Student: The target is an IS110 family transposase, possibly just one domain of it: PNGMVCSIQPAMLEPASRRLIMTQAQIYIYGIDLGKNWFHLVAMDRMEQVLTKQKLTRSQLKQFISTTPPCRVAFGACPGSQYWGRLFQQAGFEPKIIPPQFVKPYLKSNKNDFNDATAIAEAGNRGTMRCVPLKSHEQLALQ

The starting design is a 63-residue minibinder: SERQEEYIRRKVALMDWFDEQEEEIEREAERRGWSSEELSRRLDNLIDEFGRRLSALREEYRQ

Predicted structure:
Amino acid sequence: PNGMVCSIQPAMLEPASRRLIMTQAQIYIYGIDLGKNWFHLVAMDRMEQVLTKQKLTRSQLKQFISTTPPCRVAFGACPGSQYWGRLFQQAGFEPKIIPPQFVKPYLKSNKNDFNDATAIAEAGNRGTMRCVPLKSHEQLALQ
Amino acid sequence: SERQEEYIRRKVALMDWFDEQEEEIEREAERRGWSSEELSRRLDNLIDEFGRRLSALREEYRQ
Repeated sequence: PNGMVCSIQPAMLEPASRRLIMTQAQIYIYGIDLGKNWFHLVAMDRMEQVLTKQKLTRSQLKQFISTTPPCRVAFGACPGSQYWGRLFQQAGFEPKIIPPQFVKPYLKSNKNDFNDATAIAEAGNRGTMRCVPLKSHEQLALQ
Repeated sequence: SERQEEYIRRKVALMDWFDEQEEEIEREAERRGWSSEELSRRLDNLIDEFGRRLSALREEYRQ
């Protein structure tokens, strides 16, 4: 057989269109590293496979919230996580704020700007992960 | 569809509105010297208003 093309199947000739549709259907959780200037976002399926990686500005993260179907989203606990958690929650997402000590075991040693976001997504993928409660602003505003 | 595209455009516009309001709150905080607690309270109120407007928008397009 032709060695250069014998490994390619006809179904693989449509990978871009099929991957886009399948990726959206497969996303179980987003892990988001809340940096000072940049937000690294990792989409992960139930089997902990990384599906997409995005480096976003603050404005781009807000547009992500407004244009993306609601899903689970995880953050590491940090000064900004309550703000973002509330904003995502108001947009219909299911936020999880994960204590840093529970993210740390998932951090990899290789140099990759998405390592923190990936670790956050992996930690949040665990159904028994103990998360920091999201404070209700509505209760405070009603005082 | 045209309706779906309009819905998306209005969601984007709502987030743009939120951005504008957030920037104004931050400028006002600097002008008046608000504490971090007061700034946080104002931003949380804005987030709640965003949620209310988004819910209303979603309900408008459910039919």

Where do they meet?

Tutor: The structures and binding effects here all come from computation, not experiment. Two binder helices lie across a mostly helical site. On the first, Met15 rests against target Lys62, Ile65 and Ser66, Phe18 meets target Tyr83 and Leu87, and Asp19 and Glu22 pair with target Lys62. On the second, Asp44 and Asp48 pair with target Arg86, while Ile47, Phe50 and Leu54 follow the target's surface from Tyr83 to Ala91. Each mutant is compared with the template, the best design so far.

Student: F18A/I47S replaces Phe18, against target Tyr83 and Leu87, and Ile47, against target Tyr83, Arg86 and Gln90. Is this mutant a stronger binder than the template?

Tutor: No, it is predicted to be far weaker, with no reliable placement on the target. Shrinking both side chains probably strips away hydrophobic contact, though their shares cannot be separated.

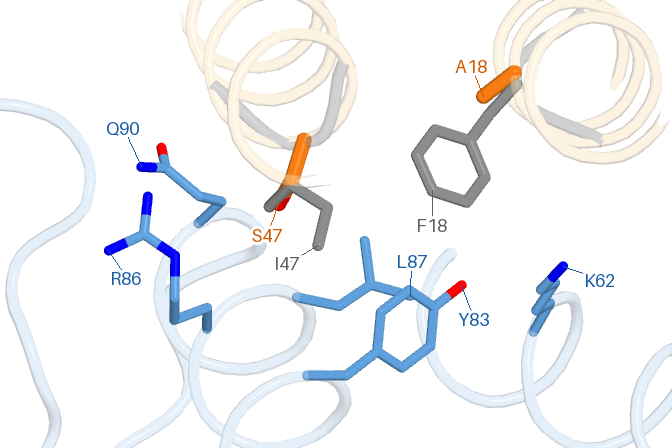
F18A/I47S is overlaid on the template's pose, with old side chains gray, new ones orange, and target Lys62, Tyr83, Arg86, Leu87 and Gln90 blue. The close-ups each come from a single predicted structure, whose polar contacts are dashed; the text goes by what most predictions agree on, which may be fewer bonds.

Student: Binder Asp44 forms a salt bridge with target Arg86, and Leu54 touches target Ala91. Does D44E/L54R damage the interface?

Tutor: Yes, predicted binding suffers greatly, and no clear binding mode emerges. Arginine may be ill suited to a small nonpolar contact, but the longer acid at 44 could also contribute.

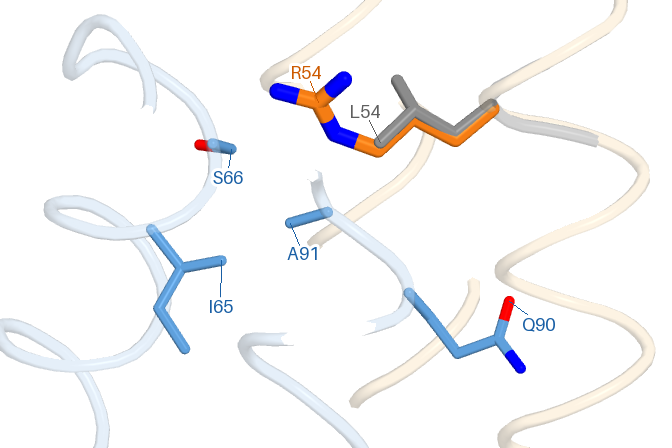
L54R is overlaid on the template's pose beside target Ile65, Ser66, Gln90 and Ala91.

Student: Neither Glu30, on the binder's first helix, nor Ser40, on its second, has a steady target contact. What does E30R/S40E do to the interaction?

Tutor: It tightens the predicted interaction, and this mutant becomes the template. Arg30 still has no steady partner, while Glu40 grazes target Lys135. Charge attraction may help, but so faint a contact explains little.

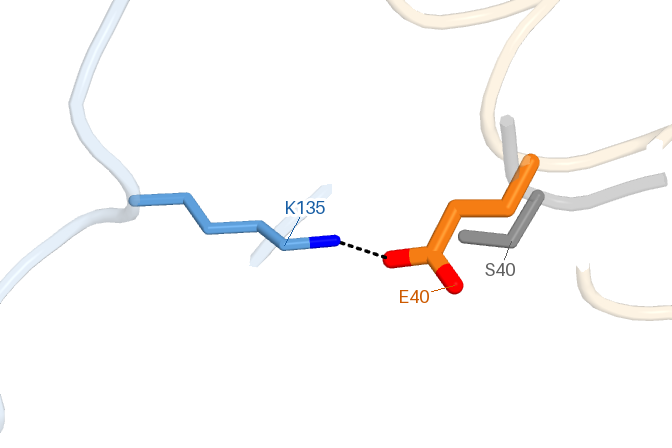
S40E is shown with target Lys135.

Student: Binder Ser1 has no lasting contact, whereas Glu22 pairs with target Arg58 and Lys62 and hydrogen-bonds to target Tyr83. What happens to binding with S1I/E22R?

Tutor: Binding is expected to deteriorate sharply, and the binder's position becomes uncertain. The likelier cause is E22R, which puts a positive charge beside two others, although it is not tested alone.

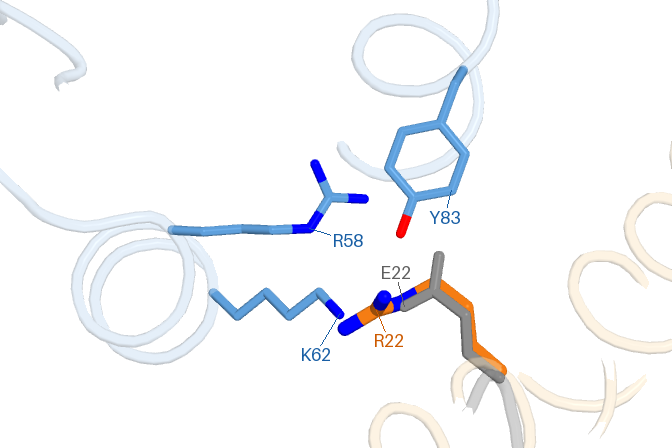
E22R is overlaid on the template's pose near target Arg58, Lys62 and Tyr83.

Student: Binder Asp16 hydrogen-bonds to target Gln63, and Asn45 has no steady contact in this template. Is D16N/N45D a stronger binder?

Tutor: Yes, it is predicted to be stronger, and both substitutions carry forward. Asn16 only brushes target Gln63, and Asp45 finds no regular partner, so the contacts leave the gain unexplained.

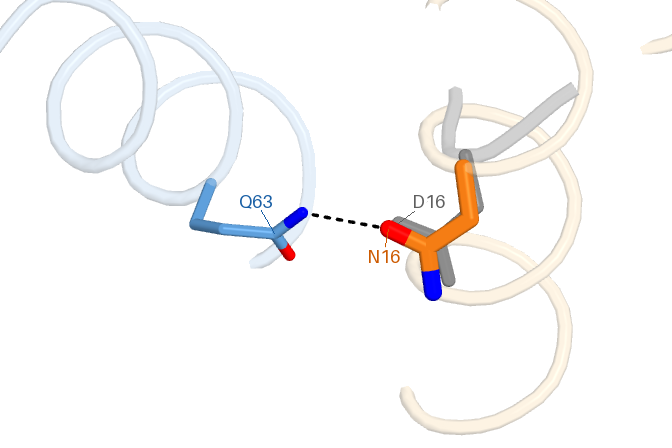
D16N is shown with target Gln63.

Student: Binder Asp44 now touches target His137 as well as pairing with Arg86, and Gly51 just reaches target Gln90. Does D44H/G51T harm the interface?

Tutor: Yes, modelled binding suffers badly, with no dependable arrangement of the complex. Histidine may replace the salt bridge with nothing useful, or threonine may crowd a spot where glycine fits.

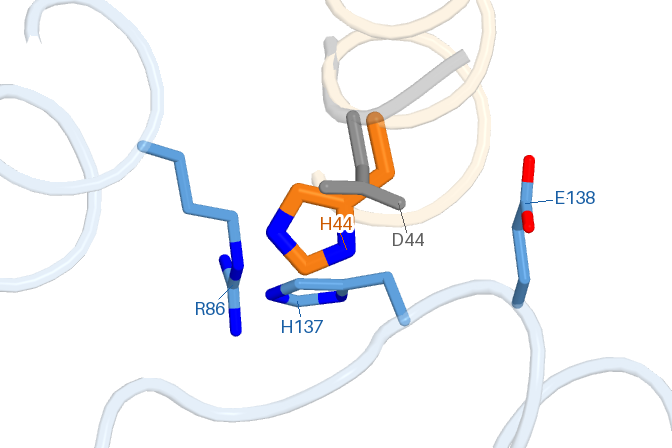
D44H is overlaid on the template's pose near target Arg86, His137 and Glu138.

Student: Binder Ile47 nestles among target Tyr83, Arg86, Leu87 and Gln90. Tell me what I47V does to the interaction.

Tutor: It greatly loosens the predicted interaction, leaving no trustworthy placement. Valine is only one carbon smaller, which suggests that this spot needs isoleucine's full reach.

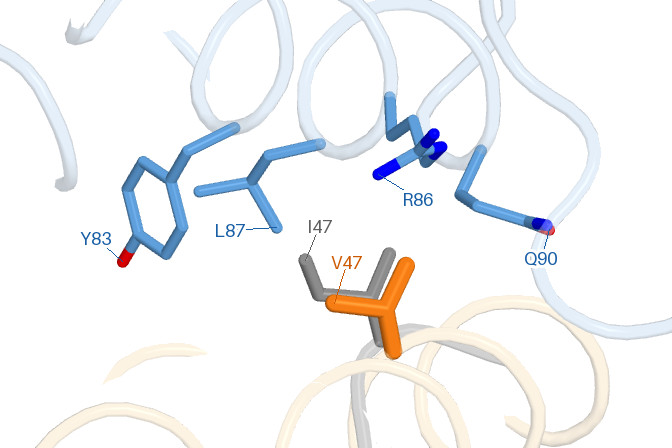
I47V is overlaid on the template's pose among target Tyr83, Arg86, Leu87 and Gln90.

Student: Binder Leu54 lies against target Ala91. What happens when the binder carries L54Y?

Tutor: Predicted binding deteriorates. Tyr54 keeps that contact and hydrogen-bonds to the backbone of target Ala91, and binder Phe50 gains contact with target Gln90. However, binder Ile47 loses target Leu87 and Gln90, and binder Lys11 loses its hydrogen bond to target Ser66. Accommodating the hydroxyl may shift the binder, costing more than the new bond earns.

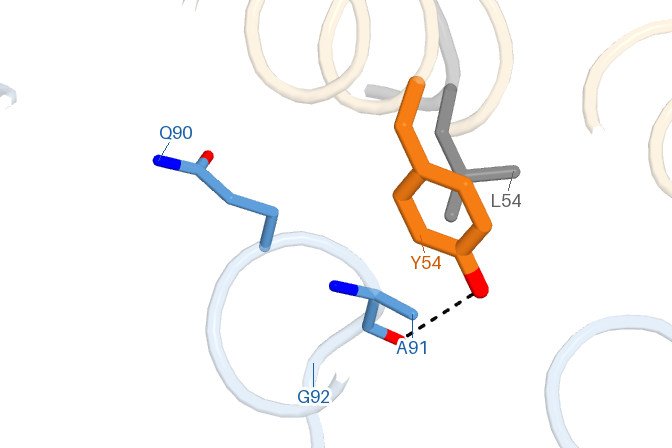
L54Y is shown with target Gln90, Ala91 and Gly92.

Student: Ile8, early in the binder's first helix, skims target Thr67. Does I8Q bind more strongly than the template?

Tutor: Yes, by prediction, and it becomes the template. Gln8 still only skims Thr67, but binder Lys11 now lies against that target residue, and the backbones of binder Lys11 and Val12 hydrogen-bond to target Ser66 and Gln63. Some contacts go, including binder Met15 with target Ile65 and binder Asp48 with target Gln90. The benefit may come indirectly, from the helix settling differently.

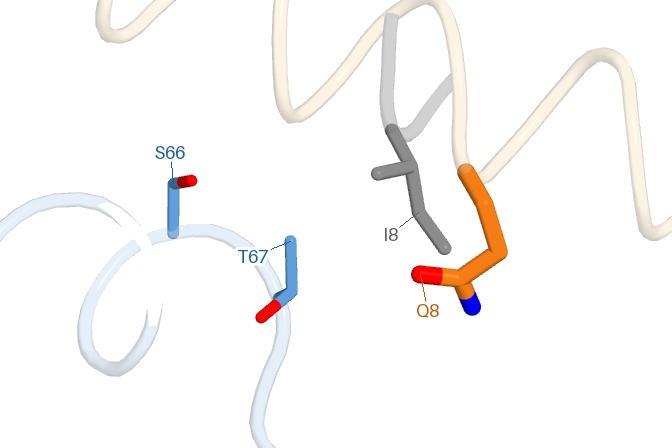
I8Q is shown with target Ser66 and Thr67.

Student: Binder Val12 touches target Gln63, and Phe50 covers target Leu87. Can you tell me whether V12Y/F50D damages the interface?

Tutor: No, predicted binding holds, but in a different pose. Tyr12 meets target Arg46 and Met47, while Asp50 hydrogen-bonds to target Tyr106 and pairs with target Arg126. This says little about whether the original site tolerates either substitution, and the template stays.

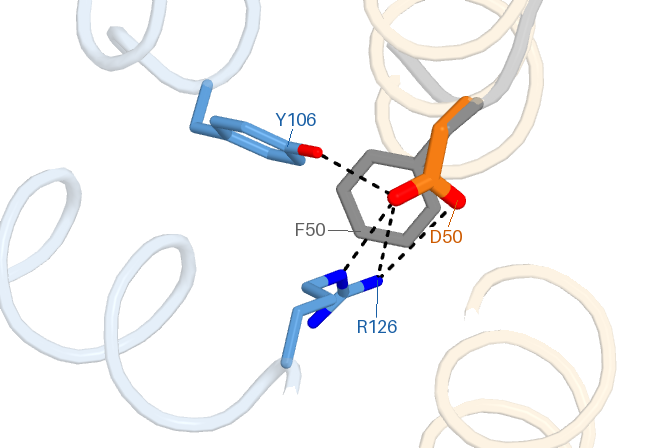
F50D is shown near target Tyr106 and Arg126, with the old binder overlaid on the new pose.

Student: Binder Asn16 now hydrogen-bonds to target Gln63, and Leu54 still meets target Ala91. What does N16D/L54I do to the interaction?

Tutor: It loosens the modelled interaction a great deal. Asp16 keeps the hydrogen bond, but Ile54 leaves target Ala91 and merely grazes Gln90. Binder Lys11 also loses target Ser66 and Thr67, despite gains further along its helix. Isoleucine's branching near the backbone may fit poorly, though the restored charge at 16 could matter too.

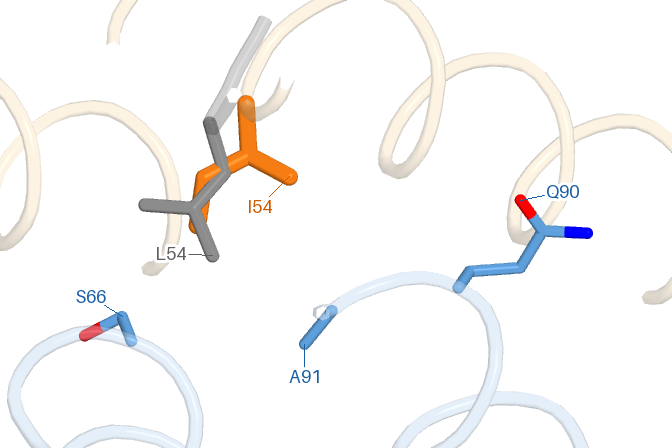
L54I is shown with target Ser66, Gln90 and Ala91.

Student: Binder Met15 lies across target Lys62, Gln63 and Ser66. What happens to binding with M15L?

Tutor: Predicted binding falls steeply, and no convincing complex forms. Leucine is also hydrophobic, so shape is the likely issue: its branched end may not fit where flexible methionine does.

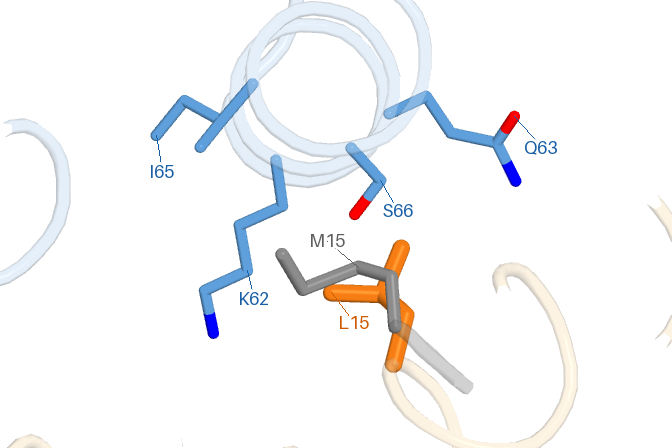
M15L is shown with target Lys62, Gln63, Ile65 and Ser66.

Student: I47S by itself changes the binder residue that meets target Tyr83, Arg86, Leu87 and Gln90. Is this mutant stronger?

Tutor: No, it is computed to be far weaker, without a settled position. As with valine, a shorter side chain probably leaves this patch unfilled, and serine is polar besides.

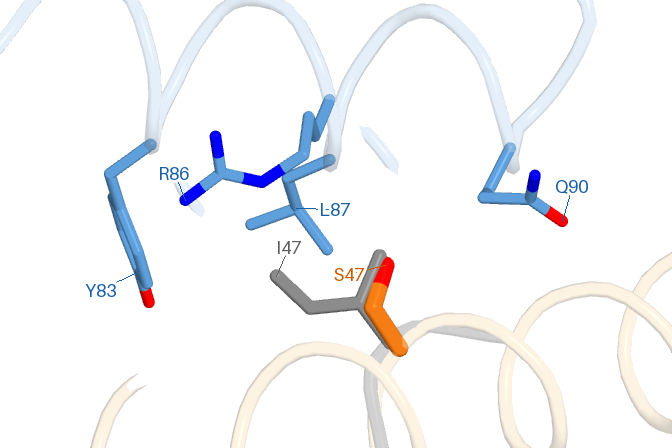
I47S is overlaid on the template's pose among target Tyr83, Arg86, Leu87 and Gln90.

Student: Binder Asp19 pairs with target Lys62, while Asp44 pairs with target Arg86 and touches Leu140. Does D19M/D44F damage the interface?

Tutor: No, it is predicted to benefit binding, and both substitutions enter the template. Met19 lies along target Ser59, Lys62 and Gln63, and Phe44 sits among target Gln82, Tyr83, Arg86 and Leu140. Binder Met15 regains target Ile65 and binder Glu40 hydrogen-bonds to target Gln143, although binder Lys11 loses contacts. Lysine and arginine have long nonpolar stems, and broader packing may outweigh two exposed salt bridges. Neither substitution can take the credit alone.

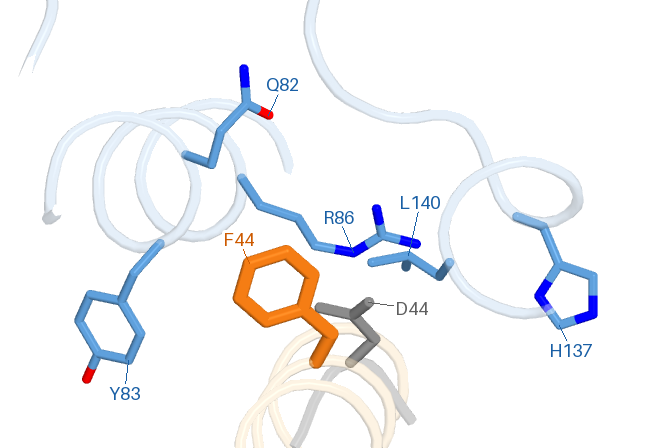
D44F is shown with target Gln82, Tyr83, Arg86, His137 and Leu140.

Student: Binder Phe18 now contacts target Lys62 and Leu87. Say what F18R does to the interaction.

Tutor: It severely loosens the predicted interaction, and the binder cannot be placed reliably. A positive charge probably suits neither the target's leucine nor its lysine.

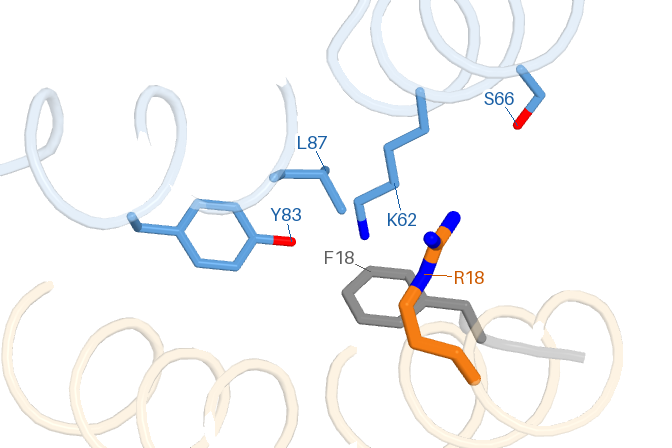
F18R is shown with target Lys62, Ser66, Tyr83 and Leu87.

Student: Binder Val12 lightly brushes target Gln63, Ser66 and Thr67, and Met15 rests on target Lys62, Gln63, Ile65 and Ser66. What happens with V12Q/M15N?

Tutor: Binding is expected to deteriorate greatly. Both new residues hydrogen-bond to target Gln63, but binder Asn16 loses its own bond there. Asn15 misses target Lys62 and Ile65, and binder Met19 loses target Ser59 and Gln63. The amides may compete for one partner while hydrophobic contact is given up.

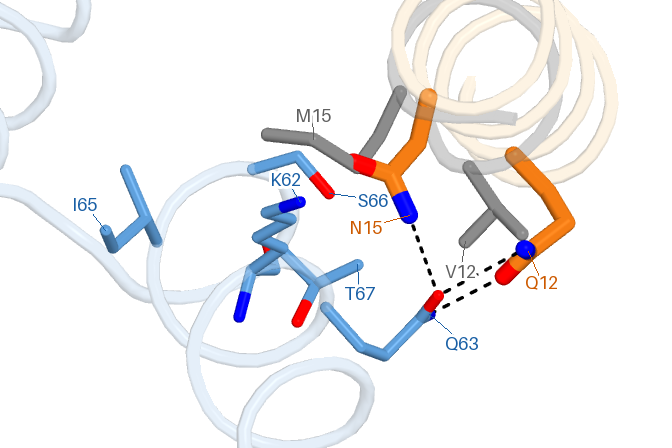
V12Q/M15N is shown with target Lys62, Gln63, Ile65, Ser66 and Thr67.

Student: L54F replaces the binder leucine against target Ala91. Is this mutant stronger than the template?

Tutor: No, it is predicted to be about equivalent, so the template stays. Phe54 touches target Ala91 and also reaches Ser66. A ring seems tolerable here, which points to tyrosine's hydroxyl as the earlier problem, although the templates differ.

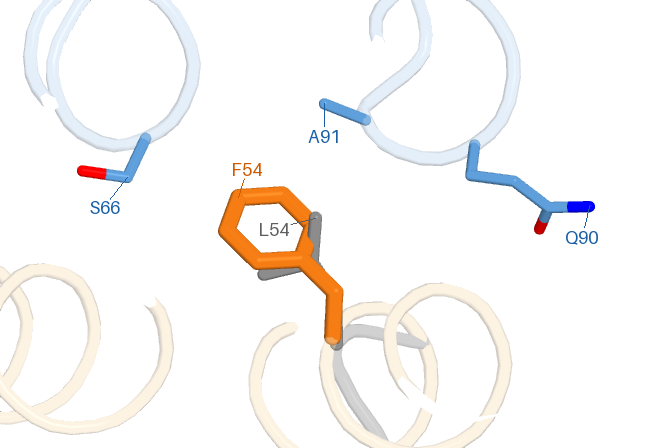
L54F is shown with target Ser66, Gln90 and Ala91.

Student: Which design is best overall?

Tutor: The one carrying I8Q/D16N/D19M/E30R/S40E/D44F/N45D, which has a confidently modelled interface and is predicted to bind far better than the start: SERQEEYQRRKVALMNWFMEQEEEIEREARRRGWSSEELERRLFDLIDEFGRRLSALREEYRQ

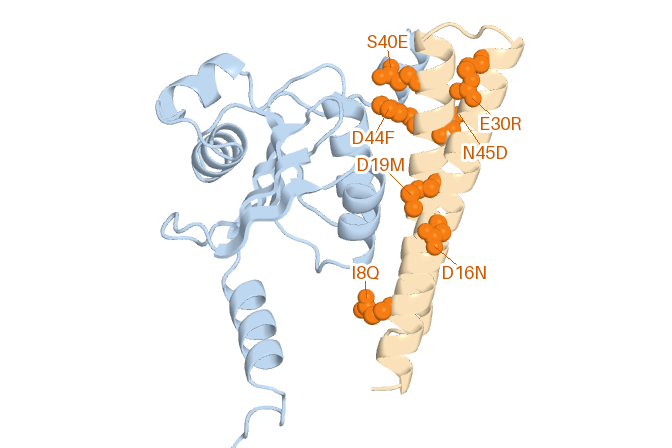
The final complex shows the target in pale blue and the binder in pale orange, with side chains that differ from the start as orange spheres.

Student: So what does this target want from a binder?

Tutor: The predictions favor a closely fitted hydrophobic center. That means flexible Met15 against target Lys62, Ile65 and Ser66, aromatic Phe18 over target Leu87, and Ile47 among target Tyr83, Arg86, Leu87 and Gln90. They favor extending that surface with binder Met19 and Phe44 together, and accept leucine or phenylalanine at binder position 54.

Around the center, the favored design places acids against the target's positive charges: Glu22 with target Lys62, Glu40 with target Lys135, and Asp48 with target Arg86. Binder Asn16 hydrogen-bonds to target Gln63, and glutamine is preferred to isoleucine at binder position 8.

In the binder, the predictions argue against a shorter side chain at 47, leucine at 15, arginine at 18 and tyrosine at 54. Less certainly, since these come paired with other substitutions, they disfavor a polar residue at 15, a positive charge at 22, and arginine or isoleucine at 54. They also discourage adding hydrogen bonds at the expense of the central packing.